User: My starting design is a nanobody against the ethyl tert-butyl ether degradation protein EthD from Alphaproteobacteria. How does it sit?

Target: MIVRQAFFEGAIHSGREDAFKAYVANILMPMWLEFPGIREVRVLYAVERDEGAPAYPMVLWTQYDSREALAKALASPVRYESREATKGLLEMFDGHIHHHVFDLTLRG

Starting nanobody: QLQLVESGGGLVQAGGSMRLSCAASGTIIYALIGWHRQAPGKQRELVAKILAFIIDYDDSVKGRFTISRDNTKNTVYLQMNSLKVEDTAVYYCAARVFGKDRKTYWGQGTQVTVSS

In silico complex, binder last:
């Protein structure tokens, strides 16, 4: 199992938290769910962090059967549409996005 | 099922203006909405699209056409200025609602004819 996480490092603009969440829920989430081969999407909003840790107001968590399935999803038309739509989200955010790919080996 | 009805087409002189409307039977606030056109003997082509506040135009119409949306009326508009004979086509409204099915919904089209 392969997990790709997008870490939104930075800050949501003050007073725009509800608008940010609505944009994710209503615009982006429906697009992500259409990625070819995607098994699951999780959106995580930060509630606390260790002192001195980087701020991650949101993390997008996506799961695929294999690295080949991930590559197909990332090459899809809906993935390109979602990247364009993400520009609208970033108008409410100061920071940048990191992508990391993990091997999911154990599940509870 | 989402239904789309285009209106506002007709005959216009080159250099003129025209506004097309696309009325939807349901909410379109979260949909990807596009205007497409098809000239005789040509493939249907995207002219303009809007998703949320992200707007994109085909290069052939940039600066002349403007897409906009009225969410309270579930209506999308295409304002067409500085019309050219090459803009003559049937104009279609299309909608894609992500998350449920993977279908594009199309209107029946409205004819735009630009005379020289």
């Amino acid at each position: 199992m392969i997990v790709r996480q997008a870490f939104f490092e930075g800050a949501i603009h003050s007073g725009r938290e509800d608008a940010f969440k609505a944009y994710v829920a209503n615009i982006l989430m429906p697009m992500w769910l259409e990625f070819p081969g995607i098994r699951e999407v999780r959106v995580l909003y930060a509630v606390e962090r260790d002192e001195g840790a980087p701020a991650y107001p949101m993390v997008l968590w996506t799961q695929y059967d294999s690295r080949e399935a991930l590559a197909k999803a990332l090459a899809s038309p809906v993935r390109y549409e979602s990247r364009e739509a993400t520009k609208g989200l970033l108008e409410m955010f100061d920071g940048h996005i990191h992508h990391h790919v993990f091997d999911l080996t154990l599940r509870g | 099922q989402l239904q789309l009805v285009e209106s506002g087409g007709g005959l216009v002189q080159a250099g003129g203006s025209m506004r097309l409307s696309c009325a939807a039977s349901g909410t379109i606030i979260y949909a990807l909405i596009g205007w497409h056109r098809q000239a005789p003997g040509k493939q249907r082509e995207l002219v303009a699209k809007i998703l949320a506040f992200i707007i994109d135009y085909d290069d052939s119409v940039k600066g002349r056409f403007t897409i906009s949306r009225d969410n309270t009326k579930n209506t999308v508009y295409l304002q067409m200025n500085s019309l050219k004979v090459e803009d003559t086509a049937v104009y279609y409204c299309a909608a894609r609602v992500f998350g449920k099915d993977r279908k594009t919904y199309w209107g029946q089209g409205t004819q735009v004819t630009v005379s020289s």

Expert: It lies across a mostly helical surface. In CDR1, Tyr30 rests against the target's Asn26 and Ile27. CDR2 residues 51 to 54 cover a patch including target Tyr23, Ile27 and Gly88, while binder Lys49 forms a salt bridge with target Glu81. CDR3 surrounds target Glu34 and sets its Phe98 against target Pro30, Met31 and Val78. All structures and effects on binding here are computed, not measured.

User: What happens with Phe53Asn, Phe98Tyr, Lys100Arg and Arg102Gly in the nanobody?

Expert: Phe53 touches target Tyr23, Gly88 and Glu91, and Phe98 touches target Pro30, Met31, Glu34 and Val78. Arg102 leans on that same Glu34, which Lys100 only grazes. Together, the mutations are predicted to boost binding, and this variant becomes the parent for further changes.

Tyr98 hydrogen-bonds to target Glu81, Asn53 hydrogen-bonds to target Glu91, and Arg100 meets target Leu33. Gly102 hardly reaches the target, Lys49 loses its salt bridge, and Leu51 leaves target Met31. The new hydrogen bonds may outweigh these losses, though this variant isolates no single mutation.

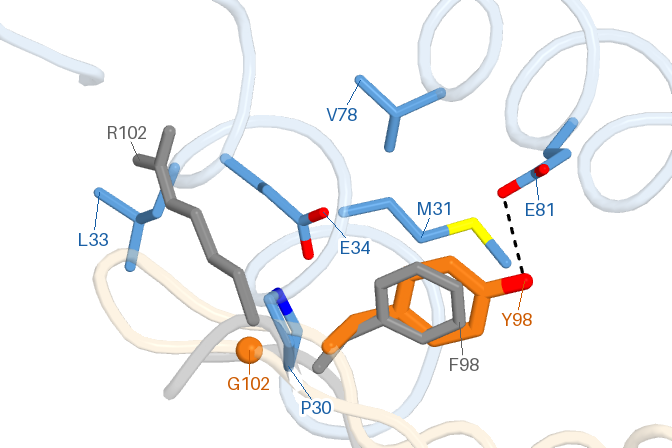
Phe98Tyr and Arg102Gly, with old side chains gray, new ones orange, and target residues including Pro30, Glu34 and Glu81 blue. Dashes in these pictures mark polar contacts in a single prediction; the description keeps to bonds found in a majority of the models.

User: What about Leu51Met, Ile54Leu, Tyr98His and Gly102Asn?

Expert: Leu51 contacts target Ile27, Ile54 contacts target Ala85 and Gly88, Tyr98 spans target Pro30, Met31, Val78 and Glu81, and Gly102 brushes target Glu34. Predicted binding is far weaker, so the parent stays. The variant cannot be placed reliably on the target. Histidine may cover the tyrosine's site poorly, but the other mutations could also be responsible.

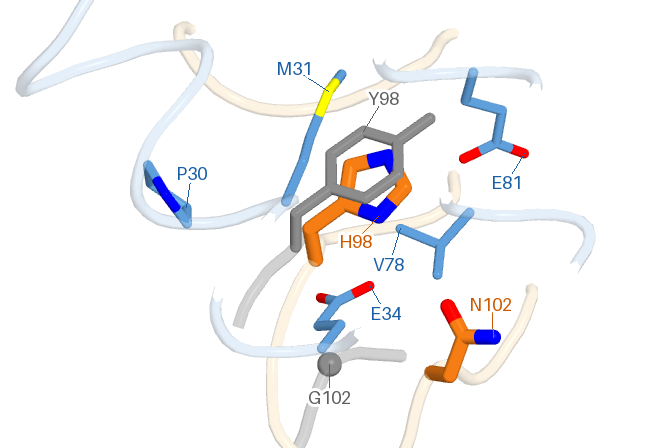
Tyr98His and Gly102Asn with target Pro30, Met31, Glu34, Val78 and Glu81.

User: And Leu51Ile with Asn53Thr?

Expert: Leu51 lies against target Ile27, and Asn53 hydrogen-bonds to target Glu91. The pair is predicted to be tolerated, with no real gain, and is not kept. Ile51 touches target Ile27 and Met31, while Thr53 only skims target Gly88 and Glu91, suggesting that the hydrogen bond is dispensable.

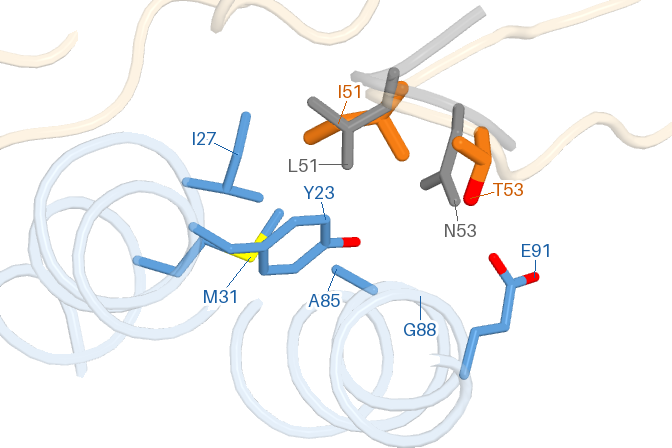
Leu51Ile and Asn53Thr among target Tyr23, Ile27, Met31, Gly88 and Glu91.

User: What does Leu51Ile do alone?

Expert: It replaces the leucine resting on target Ile27. Predicted binding is about the same, and the parent keeps leucine. Isoleucine makes the same contact, so these equally sized hydrophobic side chains seem interchangeable here.

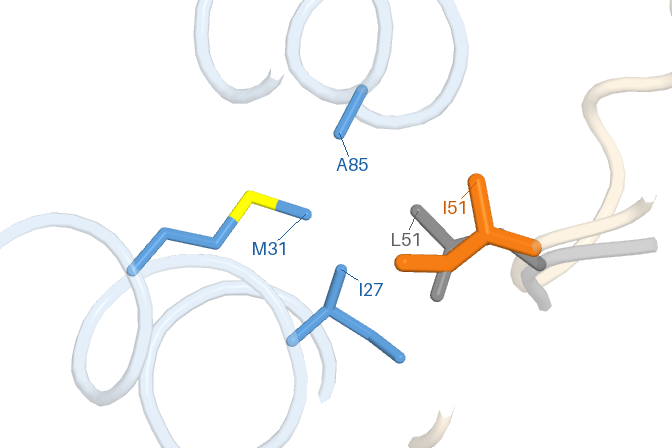
Leu51Ile beside target Ile27, Met31 and Ala85.

User: How about Ala31Met, Leu32Pro, Ile33Val and Lys103Arg?

Expert: None of these binder residues touches the target consistently. The variant is about level with the parent by the score and is set aside. The replacements make no lasting contacts either. Elsewhere, Tyr30 loses its hydrogen bond to target Asn26 and Ala52 leaves target Ile27, apparently at little net cost.

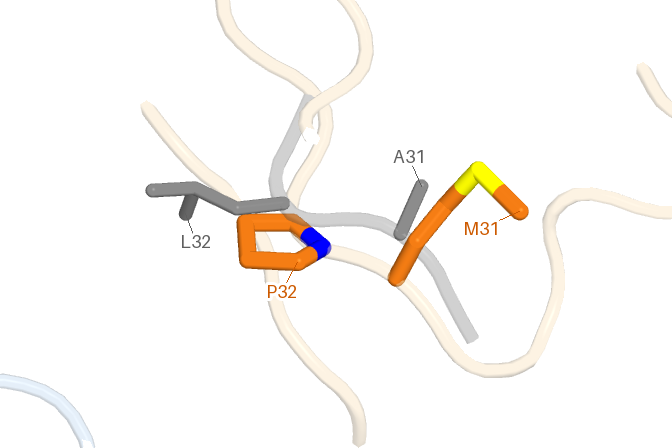
Ala31Met and Leu32Pro, with no target residue near enough to draw.

User: What do Tyr30His and Gly99His do?

Expert: Tyr30 hydrogen-bonds to target Asn26 and lies against it and Ile27. The backbone of Gly99 hydrogen-bonds to target Glu34 and to the backbone of target Pro30. These mutations are predicted to diminish binding greatly and are dropped. No dependable bound structure emerges. A side chain at 99 could obstruct the close backbone approach, and the smaller ring at 30 could lose packing.

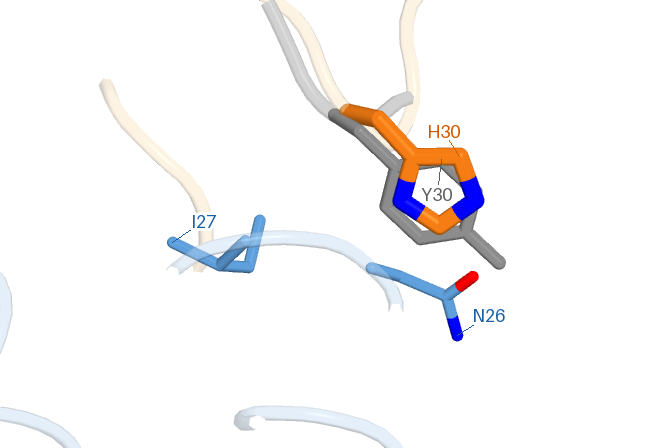
Tyr30His near target Asn26 and Ile27, with the variant laid onto the parent's pose.

User: And Tyr30Ser?

Expert: This removes the ring lying on target Asn26 and Ile27. The variant is predicted to bind more weakly, so tyrosine stays. Ser30 makes only glancing contact with those residues and target Pro30, and the hydrogen bond is gone, although Leu51 gains contact with target Met31. Serine is probably too short to cover this part of the helix.

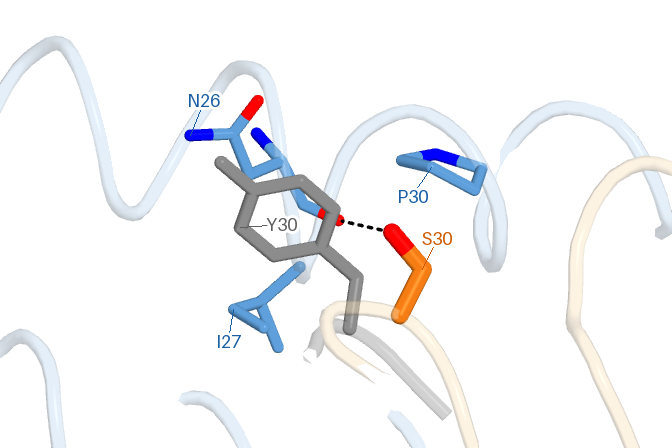
Tyr30Ser beside target Asn26, Ile27 and Pro30.

User: What comes of Arg96Asn with Tyr98Phe?

Expert: Arg96 forms a salt bridge with target Glu34, while Tyr98 covers target Pro30, Met31 and Val78 and hydrogen-bonds to Glu81. The combination is predicted to be severely damaging, and the parent stands. Its placement is uncertain, but asparagine lacks the charge and phenylalanine the hydroxyl, so the links to both glutamates may suffer at once.

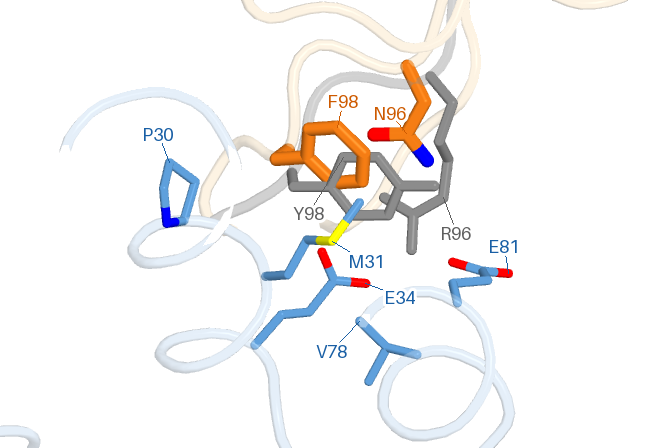
Tyr98Phe and Arg96Asn overlaid on the parent's pose, near target Met31, Glu34 and Glu81.

User: What about Tyr30Leu, Ala52Tyr, Arg96Tyr and Tyr98Gln?

Expert: Tyr30 touches target Asn26 and Ile27, Ala52 touches target Tyr23 and Ile27, Arg96 pairs with target Glu34, and Tyr98 spans target Pro30, Met31, Val78 and Glu81. By the score this variant is far inferior, and it is discarded. With no trustworthy pose, the cause is open: losing two contacting rings, losing a charge and crowding the alanine's site are all plausible.

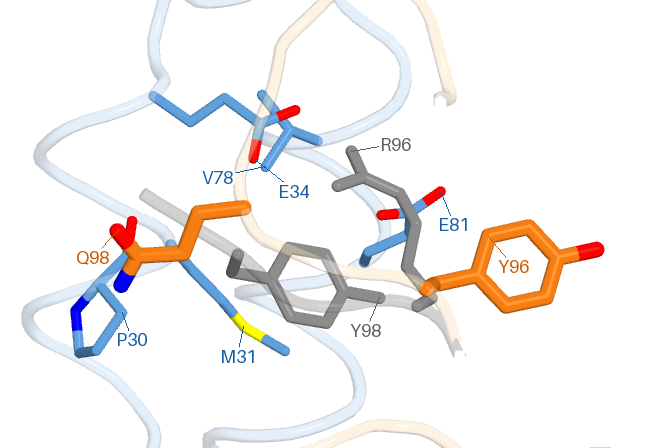
Tyr98Gln and Arg96Tyr overlaid on the parent's pose, near target Pro30, Glu34 and Glu81.

User: How do Tyr30Val and Val97Leu fare?

Expert: Tyr30 sits on target Asn26 and Ile27, whereas Val97 just grazes target Glu34. Predicted binding is much weaker, and neither mutation is kept. The new contacts cannot be assigned with confidence. Valine may lack the reach needed at 30, as serine seems to, but Leu97 could contribute too.

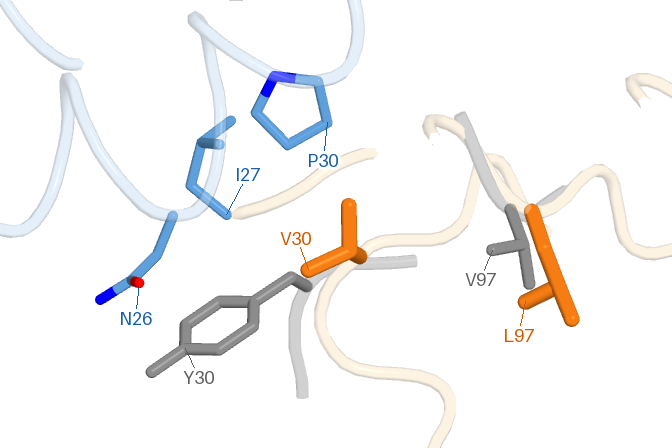
Tyr30Val and Val97Leu with target Asn26, Ile27 and Pro30.

User: And Ile29Leu, Leu51Val, Asn53Gly and Arg96Lys?

Expert: Ile29 has no regular partner on the target. Leu51 touches target Ile27, Asn53 bonds to target Glu91, and Arg96 pairs with target Glu34. The variant is predicted to bind far more weakly, leaving the parent in place.

Lys96 keeps the salt bridge, but Val51 only brushes target Met31, and Leu29 and Gly53 make no persistent contact. Reduced packing and a more flexible CDR2 may be to blame, though the lysine cannot be excluded.

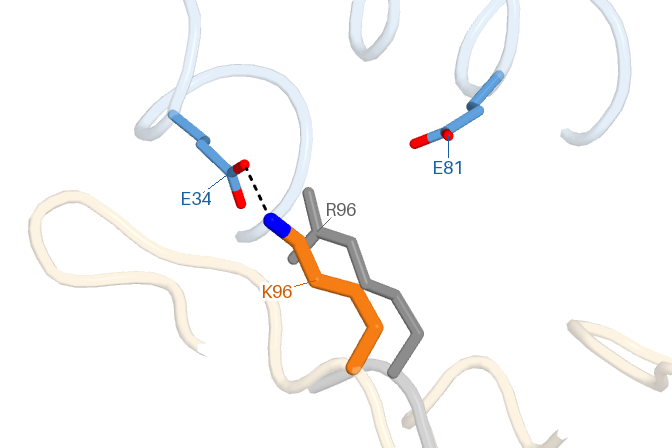
Arg96Lys with target Glu34 and Glu81.

User: What does Tyr98Phe do by itself?

Expert: Tyr98 rests on target Pro30, Met31 and Val78 and hydrogen-bonds to Glu81. Removing its hydroxyl is predicted to diminish binding, so tyrosine remains. Phe98 keeps the hydrophobic contacts and touches target Glu34, while Lys49 regains its salt bridge to target Glu81 and Leu51 meets target Met31. The tyrosine's hydrogen bond appears to be worth more than these replacements.

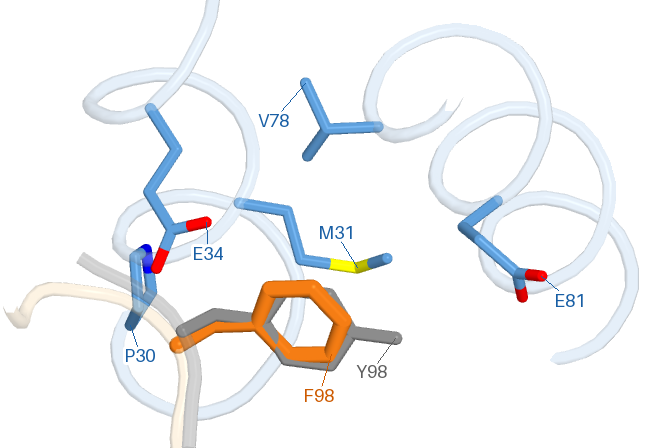
Tyr98Phe among target Pro30, Met31, Glu34, Val78 and Glu81.

User: And Arg96His?

Expert: Arg96 makes the salt bridge to target Glu34. Histidine is predicted to be advantageous, and this variant becomes the parent. His96 both hydrogen-bonds to that glutamate and packs against it. Arg100 gains hydrogen bonds to the backbone of target Ile38 and Arg39, and Leu51 reaches target Met31, while Asn53 loses its bond to target Glu91. The compact ring may let CDR3 settle more favorably, with fit counting for more than charge.

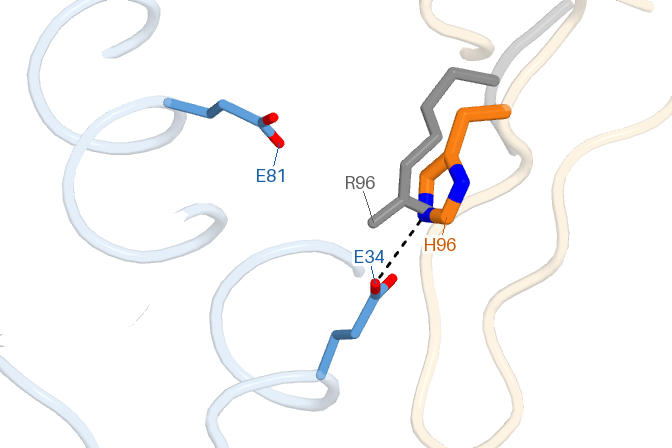
Arg96His with target Glu34 and Glu81.

User: What does Asn53Thr do in this parent?

Expert: Asn53 now has no stable contact with the target. The mutation is predicted to be neutral and is not carried forward. Thr53 scarcely reaches target Gly88, consistent with a position at the edge of the interface.

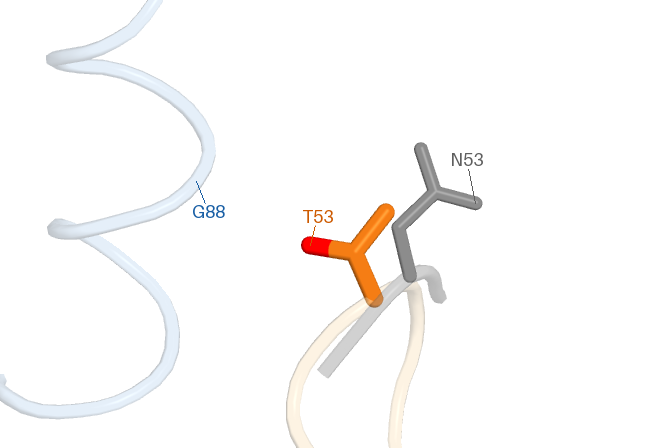
Asn53Thr near target Gly88.

User: How about Ile55Thr, Asp56Ser, His96Arg and Gly102Arg?

Expert: Ile55 and Asp56 lack sustained target contacts. His96 bonds to and lies against target Glu34, which Gly102 skims. The set is predicted to be very damaging, so the parent is retained.

Arg96 restores the salt bridge, Arg102 and Tyr98 press on target Glu34, and Ile54 meets target Gly88, but Arg100 loses its bonds to the target backbone. Undoing the histidine probably explains part of the loss, and the share of the other mutations is unknown.

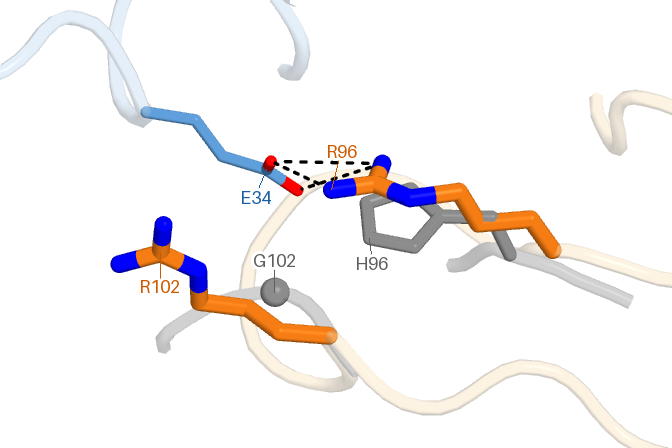
His96Arg and Gly102Arg beside target Glu34.

User: What happens with Ile29Glu and Ile33Val?

Expert: Neither binder isoleucine is in regular contact with the target. The variant is predicted to bind more tightly and becomes the parent. Glu29 and Val33 make no lasting contact either, so the contacts do not explain the gain, and neither mutation can be credited alone.

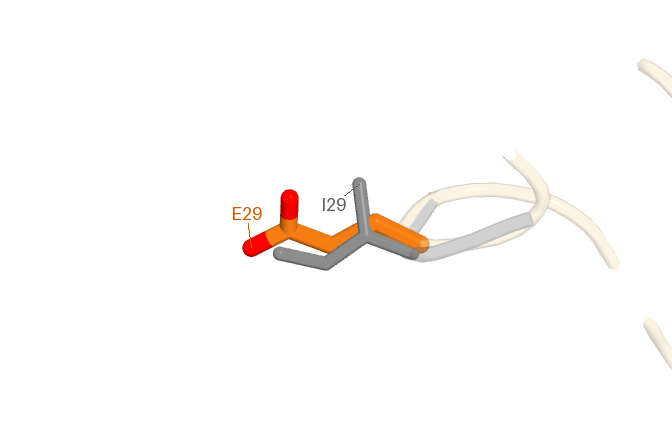
Ile29Glu, with no target residue near enough to draw.

User: Which design is best overall?

Expert: That last variant, whose predicted binding is far stronger than the starting design's, with a confidently modelled interface. It carries Ile29Glu, Ile33Val, Phe53Asn, Arg96His, Phe98Tyr, Lys100Arg and Arg102Gly.

Final nanobody: QLQLVESGGGLVQAGGSMRLSCAASGTIEYALVGWHRQAPGKQRELVAKILANIIDYDDSVKGRFTISRDNTKNTVYLQMNSLKVEDTAVYYCAAHVYGRDGKTYWGQGTQVTVSS

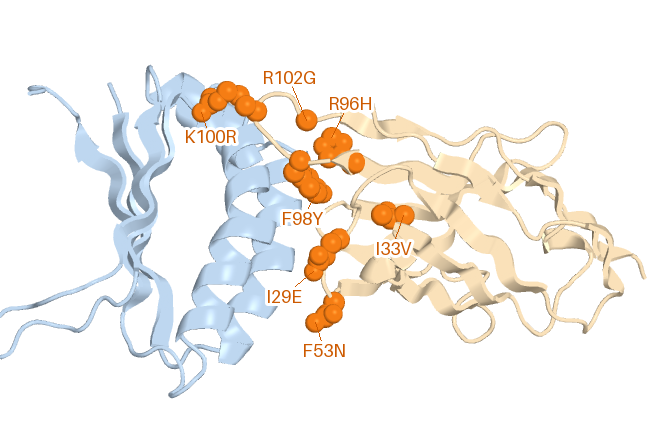
The final complex, with the target pale blue, the binder pale orange, and side chains that differ from the start as orange spheres.

User: What does this target want from a binder?

Expert: The predictions favor rings that both pack and hydrogen-bond. Single mutations support three: Tyr30 over serine against target Asn26 and Ile27, His96 over arginine against target Glu34, and Tyr98 over phenylalanine, covering target Pro30, Met31 and Val78 while bonding to Glu81.

With less direct support, the modelled interface favors Gly99 for backbone bonds to target Pro30 and Glu34, Arg100 for reaching the backbone of target Ile38, and a small Ala52 against target Tyr23 and Ile27. Leucine or isoleucine suits binder position 51, asparagine or threonine suits 53, and Ile54 supplies hydrophobic contact with target Ala85. Binder Glu29 and Val33 are favored as a pair, for unclear reasons.

The predictions argue against shrinking Tyr30, removing the hydroxyl of Tyr98 and, more tentatively, adding bulk at Gly99. They also caution against choosing positive charges simply because the target offers glutamates: at both Glu34 and Glu81, designs with a hydrogen-bonding ring are favored over those with a salt bridge.